Nanobody mutations against a Paenibacillaceae RelE/ParE family toxin

The nanobody covers a patch of this type II toxin-antitoxin system toxin where helices and loops meet a strand. The surface mixes arginines and aspartates with a glutamine and several aromatic side chains. Every structure and binding effect here comes from computation, and none is measured.

Target sequence: MDWTYSSTKKMQRLLKGLNKRAPSVYAEILNRQQRIVADPDQGYSLSGDLREFRSYDFKHQGIAIRICYVCNERDAHIVFVYCGTRENFYKDVKNYLFH

Starting nanobody: QVQLVESGGGLVQAGGSLRLSCAASGIFSEFNSVAWYRQDPGKQRALVARITRSDRTTYDDSVKGRFTISRDNAKNTVHLQMNSLKPEDTAVYYCNADDNRRAKDYWGQGTQVTVSS

Modelled complex:
């Protein structure tokens, strides 16, 4: 199954900011996005209120990074919604969910 | 701690075949993916083939149709079958395992593949 993908406006802003301030992290996130697009089952469903989201976590230069996405199985389409440090994940996603 | 051990490298003539194996101290089915990378002197490691826990495979264009990655969960091993080998395939080959839940990559020690003309 070939997956298509898109990014939310928030994800686009996060990627743009990373490209400016941390281009090696940006490049590795793009690489990991391609792994997710090849097979989104590599990520894991989050728990509780976030169960519709999947996360894909990896380490780059000692920093744990999370990419968060949603799969539309019917359309074989992935929406990327977040990228950032795993440490700050719940703070950032709360603003996303409750606002 | 996960340790990966590669085997099956060696010297082979062009047109020949080799089968690389990667054995793990952990369970391969728990990793998000397992991959083979190659490294040429002075260069960064480059992806050759990847197999996900859902058995989807990805290949570098230069090896498609010649190399096959497979996983044997019963033996807890991953293999790279390398057919129609060319001198350009000469490199050190590394096994990589991606443990996404722990945000860790594991690497083996590497195995040399040398293809003579």
């Amino acid at each position: 199954m070939d997956w298509t993908y898109s990014s939310t406006k928030k994800m686009q802003r996060l990627l743009k900011g990373l490209n400016k301030r941390a281009p090696s992290v940006y490049a590795e996130i793009l690489n990991r996005q391609q792994r997710i697009v090849a097979d989104p089952d590599q990520g894991y469903s989050l728990s509780g209120d976030l169960r519709e989201f999947r996360s894909y976590d990896f380490k780059h230069q000692g920093i744990a990074i999370r990419i968060c996405y949603v799969c539309n199985e019917r359309d074989a389409h992935i929406v990327f919604v977040y990228c950032g440090t795993r440490e700050n994940f719940y703070k950032d996603v709360k603003n996303y969910l409750f606002h | 701690q996960v340790q990966l051990v590669e085997s099956g490298g060696g010297l082979v003539q062009a047109g020949g075949s080799l089968r690389l194996s990667c054995a793990a101290s952990g369970i391969f089915s728990e990793f998000n993916s397992v991959a083979w990378y190659r490294q040429d002197p002075g260069k960064q490691r480059a992806l050759v083939a990847r197999i996900t826990r859902s058995d989807r495979t990805t290949y570098d264009d230069s090896v498609k149709g010649r190399f096959t990655i497979s996983r044997d969960n019963a033996k807890n091993t991953v293999h790279l079958q390398m057919n129609s080998l060319k001198p350009e395939d000469t490199a050190v080959y590394y096994c990589n395992a991606d443990d996404n839940r722990r945000a860790k990559d594991y690497w083996g020690q590497g195995t040399q593949v040398t293809v003579s003309s």

Numbering is sequential along each chain, with no antibody scheme. At the start, the binder's CDR2 lies against target A38 to Y44, and its CDR1 reaches target Q42 and Y44. CDR3 spans the target's helical R32 and R35 and its strand at Y56 to F58. All mutations are in the binder.

Trial 1. Relative to the starting design, S54G with N100Y is predicted to strongly disfavor complex formation. Before the change, S54 in CDR2 hydrogen-bonds to target D41, while N100 in CDR3 rests against target Y44, Y56 and D57 and bonds to the D57 backbone. The mutant has no reliable placement on the target. Tyrosine may be too bulky and glycine may loosen CDR2, but their effects cannot be separated. Neither is kept.

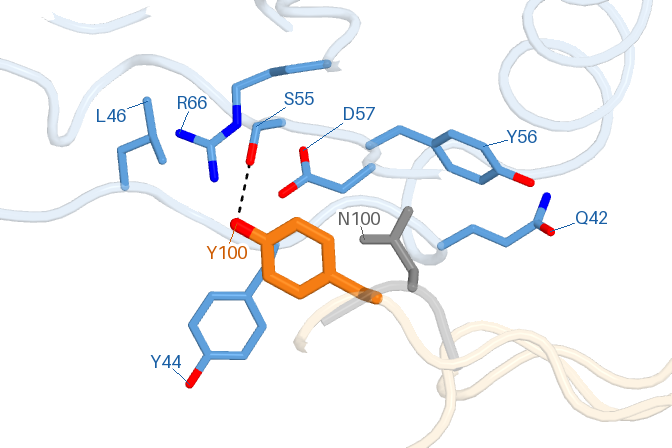
N100Y near target Y44, Y56 and D57, with the old side chain gray, the new one orange and target residues blue. Each close-up shows one of several predicted models, with close polar atoms joined by dashes; the text counts only contacts that most of the models share.

Trial 2. R56F with N100P makes the binder, by prediction, bind much worse. R56 in CDR2 originally lies against target D39 and hydrogen-bonds to the backbone of target M1 and A38. Again the model settles on no dependable complex. Proline lacks asparagine's side-chain amide and a backbone NH, which could spoil the fit to the target strand, though the phenylalanine may also contribute. The starting design stays.

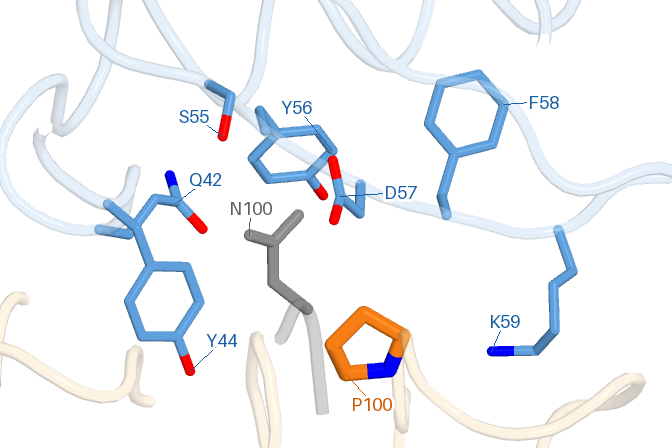
N100P with target Y44, Y56, D57 and F58.

Trial 3. My guess from the model is that R53K leaves binding about unchanged. The CDR2 arginine hydrogen-bonds to the backbone of target D41 and G43, and both bonds to and leans on target Y44. Lysine only grazes D41, and binder N32 also loses hold of Y44. These contacts appear dispensable, but the mutation brings no gain and is not kept.

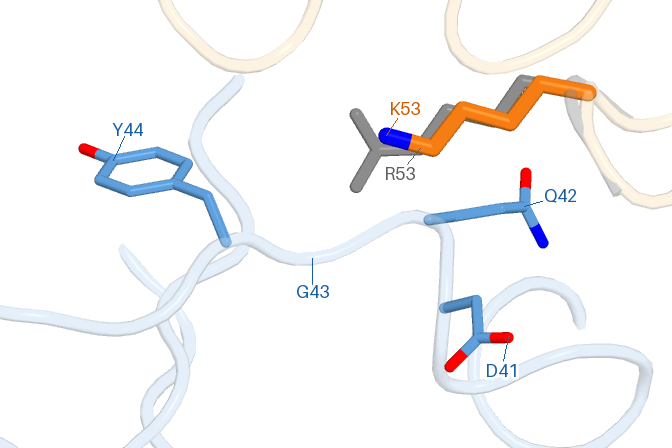
R53K with target D41, Q42, G43 and Y44.

Trial 4. Carrying S54W, the modelled complex appears less stable than the best design so far. Tryptophan trades serine's hydrogen bond to target D41 for packing against D41 and Q42. Binder R53 loses its bonds to the target backbone and binder R56 its bond to target M1, although binder D105 gains a salt bridge to target R35. The large ring probably displaces CDR2 from this polar surface. Serine stays.

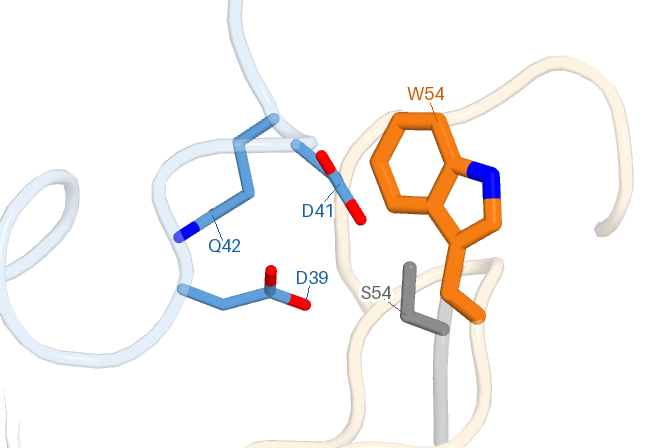
S54W with target D39, D41 and Q42.

Trial 5. A103G seems to diminish predicted affinity sharply. The CDR3 alanine sits against target D57 and F58, and with glycine no convincing bound arrangement emerges. The side-chain difference is just a methyl group, so I infer that it fills a useful space against the strand, restrains the loop, or both. Alanine stays.

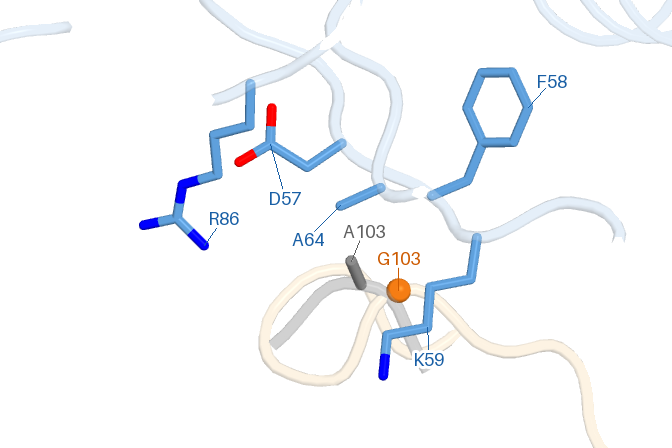
A103G with target D57, F58, K59 and A64.

Trial 6. Flag on D98E: a predicted affinity gain. The CDR3 aspartate forms salt bridges with target R32 and R35 and a hydrogen bond with target Y56. Glutamate keeps the bridges and drops the Y56 bond. Binder S54 gains a hydrogen bond to target D39, while binder N100 leaves target Y44 and binder D105 loses its bridge to R32. The charge is the same, so the longer side chain may span the gap more comfortably. D98E is carried forward.

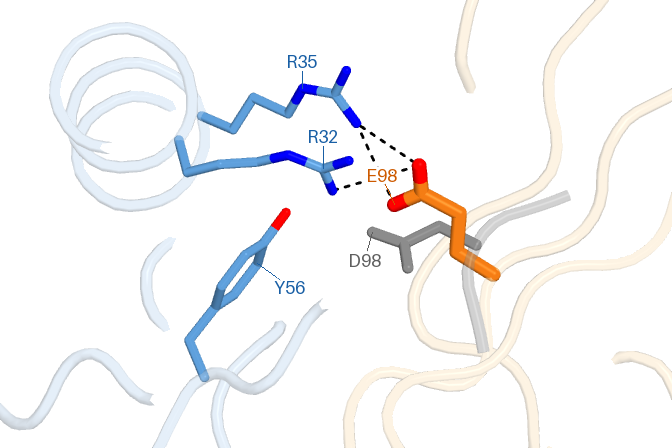
D98E with target R32, R35 and Y56.

Trial 7. Relative to the best design so far, now with E98, R53K seems to leave predicted complex formation unaffected. Lysine again gives up arginine's contacts with target Y44 and the D41 and G43 backbone, and merely brushes D41. This agrees with trial 3, and the mutation is not adopted here.

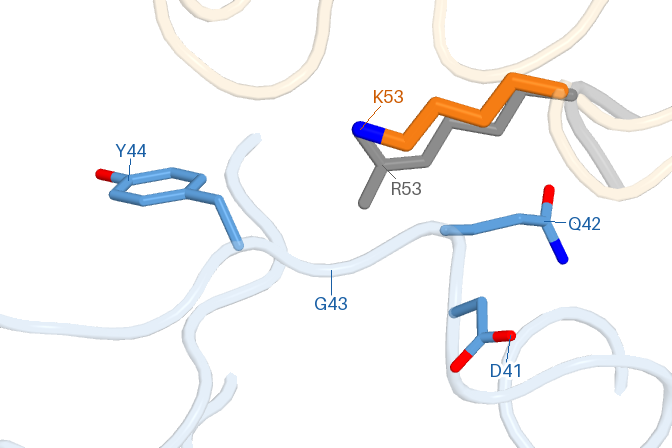
R53K beside target D41, G43 and Y44.

Trial 8. R56V makes the binder bind the target better in the prediction. Valine still rests on target D39 but cannot make arginine's hydrogen bonds to the backbone of target M1 and A38. Binder S54 also loses its bond to D39. Lost bonds do not explain a gain, though a compact, branched residue may supply the packing without the cost of ordering a long, flexible side chain. R56V joins D98E.

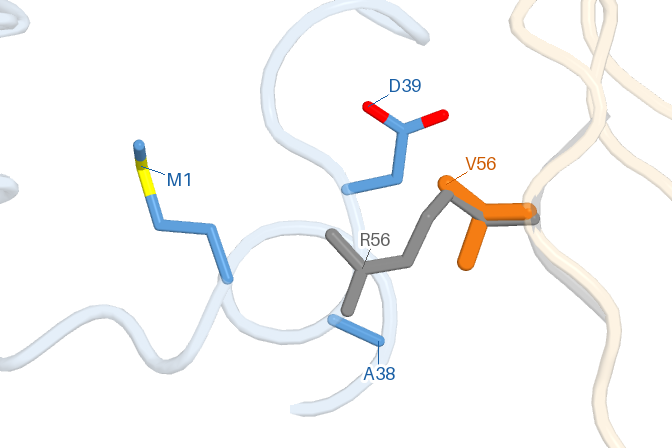
R56V with target M1, A38 and D39.

Trial 9. My guess from the computed result is that E98Y leaves binding much as it is. The salt bridges to target R32 and R35 vanish, and tyrosine instead lies against target Y56 and D57 and bonds to the D57 backbone. New hydrogen bonds link binder S33 to target Q42, binder Y37 to target R35, and binder N100 to the target S55 backbone. N100 comes off target Y56, and binder R53 releases target G43. The new contacts apparently offset the lost ones, so a negative charge is not the only option here. E98 stays.

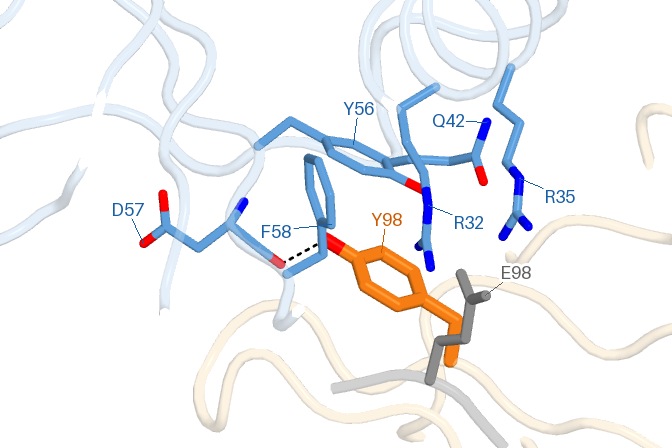
E98Y with target R32, R35, Y56 and D57.

Trial 10. Carrying T58V, the modelled complex appears as stable as the best design so far. This CDR2 position makes no lasting contact with the target as either residue. Swapping a hydroxyl for a methyl preserves the shape and presumably goes unnoticed at the interface. It is not kept.

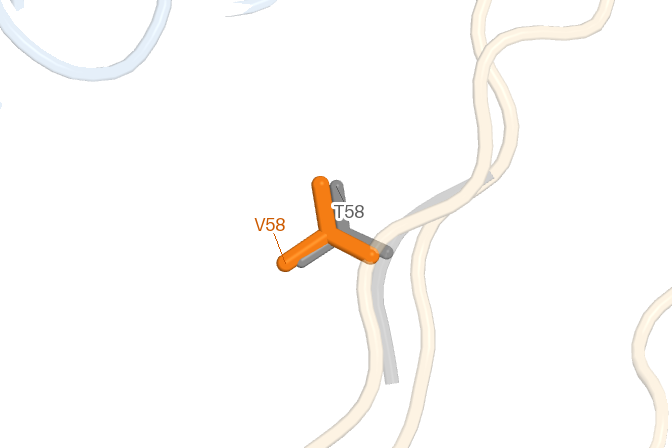
T58V, with no target residue close enough to be drawn.

Trial 11. F31L with R53K seems to enhance predicted affinity. Position 31 in CDR1 has no persistent target contact before or after. K53 gives up arginine's bonds to the backbone of target D41 and G43, and binder S54 loses its bond to D41. The contacts do not account for the gain. R53K alone is neutral in earlier designs, which hints at an indirect effect of leucine on CDR1, but F31L is untested alone and the credit belongs to the pair. Both are carried forward.

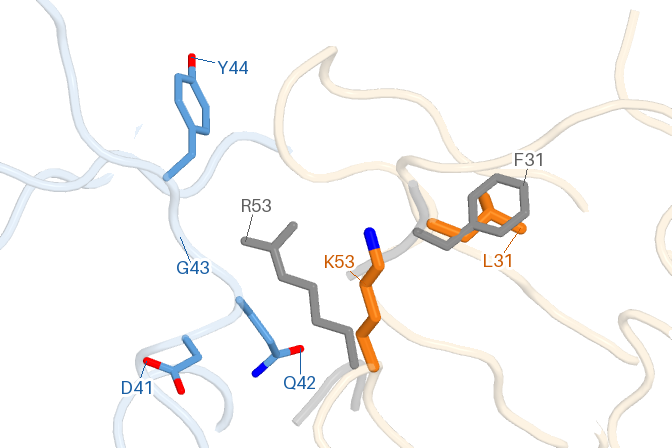
R53K and F31L, with target D41, Q42, G43 and Y44.

Trial 12. Flag on D55G: no expected change in affinity. Neither aspartate nor glycine at this CDR2 position holds any contact with the target. The loop appears to tolerate the lost charge and added flexibility, without benefiting. D55 stays.

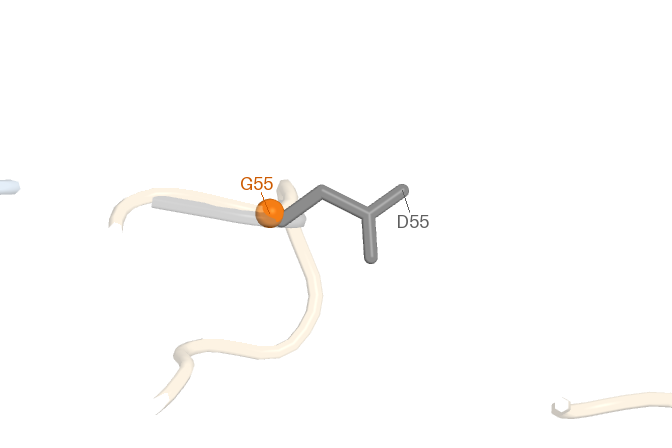
D55G, with no target residue near enough to show.

Trial 13. Relative to the best design so far, T52V is predicted to disfavor complex formation. The CDR2 threonine hydrogen-bonds to target D39 and sits against D39 and Q42, whereas valine retains only the Q42 contact. The side chains are nearly the same shape, so the loss points to the hydroxyl as a partner for the D39 carboxylate. The same swap is neutral at binder position 58, which makes no such bond. T52 stays.

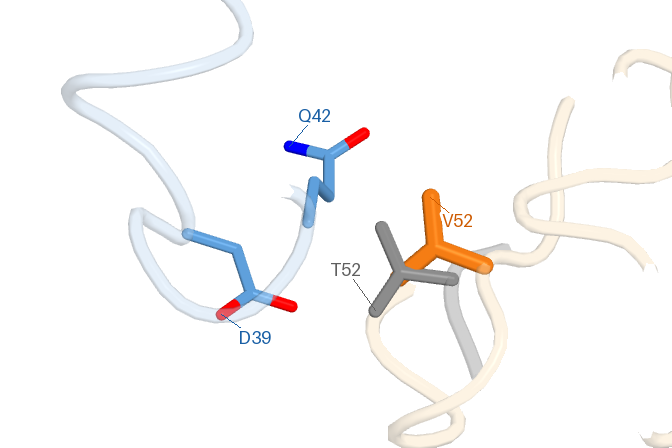
T52V with target D39 and Q42.

Trial 14. S29F with S33T, both in CDR1, makes the binder bind far worse by prediction. Position 29 stays out of regular contact and position 33 still only skims target Q42, but the interface shifts around them. Binder N32 loses its bond to the Q42 backbone, E98 its bridge to target R32, and N100 its backbone pairing with target D57. New contacts from binder R50 to Q42 and K53 to target D41 evidently do not compensate. A reshaped CDR1 may be unseating the binder. Neither mutation is kept.

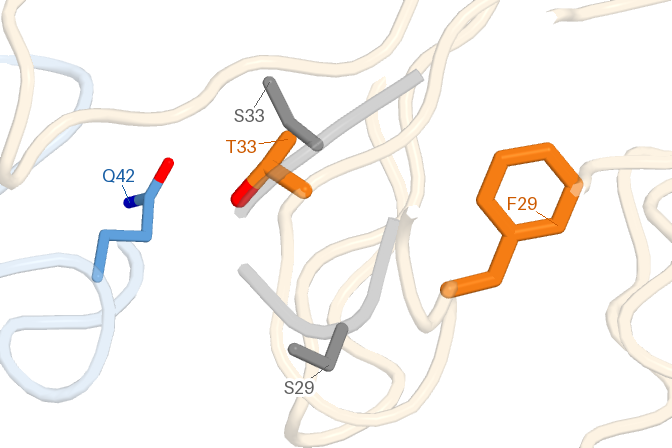
S33T and S29F, with target Q42.

Trial 15. My guess from the model is that S33T alone leaves binding unchanged. Threonine, like serine, makes only glancing contact with target Q42. The large loss in trial 14 therefore probably comes from the bulky S29F, alone or in combination with S33T. S33 stays.

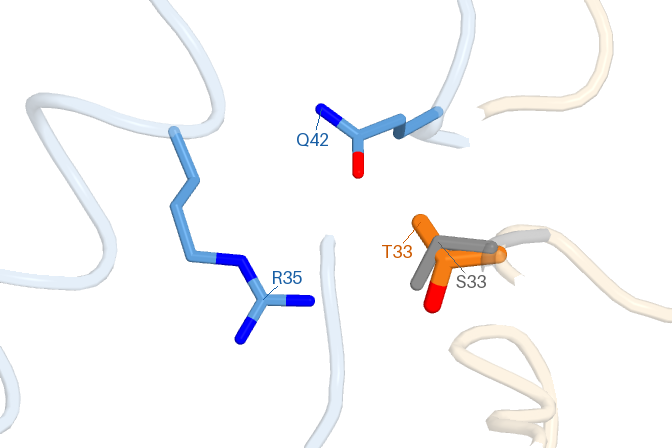
S33T with target R35 and Q42.

Trial 16. Carrying D105E, the complex is computed to be about as stable as the best design so far. The CDR3 aspartate scarcely reaches target K59, and glutamate holds no consistent contact. Lengthening the acid finds no new partner here, and D105 stays.

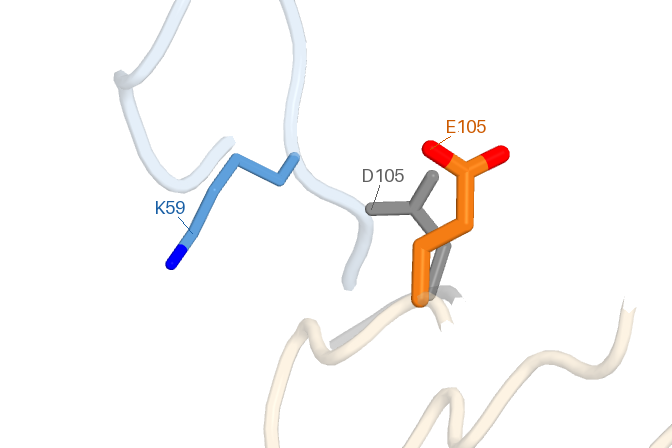
D105E with target K59.

The overall best is the design from trial 11, with F31L, R53K, R56V and D98E. It is predicted to bind far better than the start, and its interface is modelled with confidence.

Final nanobody: QVQLVESGGGLVQAGGSLRLSCAASGIFSELNSVAWYRQDPGKQRALVARITKSDVTTYDDSVKGRFTISRDNAKNTVHLQMNSLKPEDTAVYYCNAEDNRRAKDYWGQGTQVTVSS

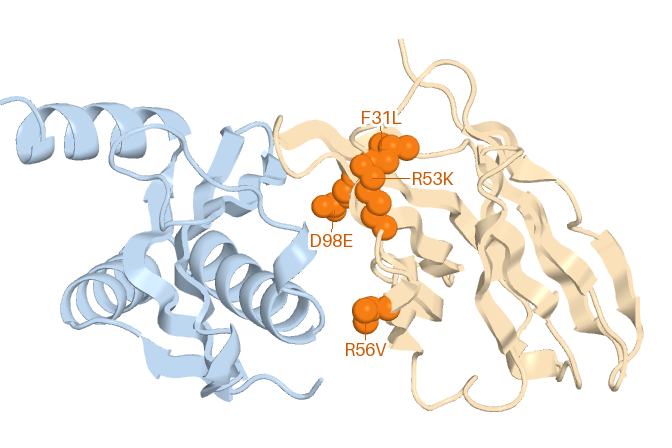
The whole final complex, with the target pale blue, the binder pale orange and the side chains that differ from the start as orange spheres.

Against this target, the predictions favor a long side chain at binder position 98: glutamate bridging target R32 and R35, or about equally tyrosine lying on the strand. Along that strand they favor alanine over glycine at binder 103, against target D57, F58 and A64. Binder N100 packs against target Y56 and pairs with the D57 backbone, and is worth retaining, though its replacements are tested only alongside other mutations. At target D39, they favor a hydroxyl at binder 52 and a compact valine at binder 56. Binder N32 on the target Q42 backbone, R101 on target Y44 and R50 against the like-charged target R35 complete the interface but are untested.

The predictions also favor L31 with K53 as a pair, and are indifferent to the changes tried at binder 33, 55, 58 and 105. They argue against tryptophan at 54, valine at 52, glycine at 103 and, less directly, phenylalanine at 29, as well as the pairs S54G with N100Y and R56F with N100P.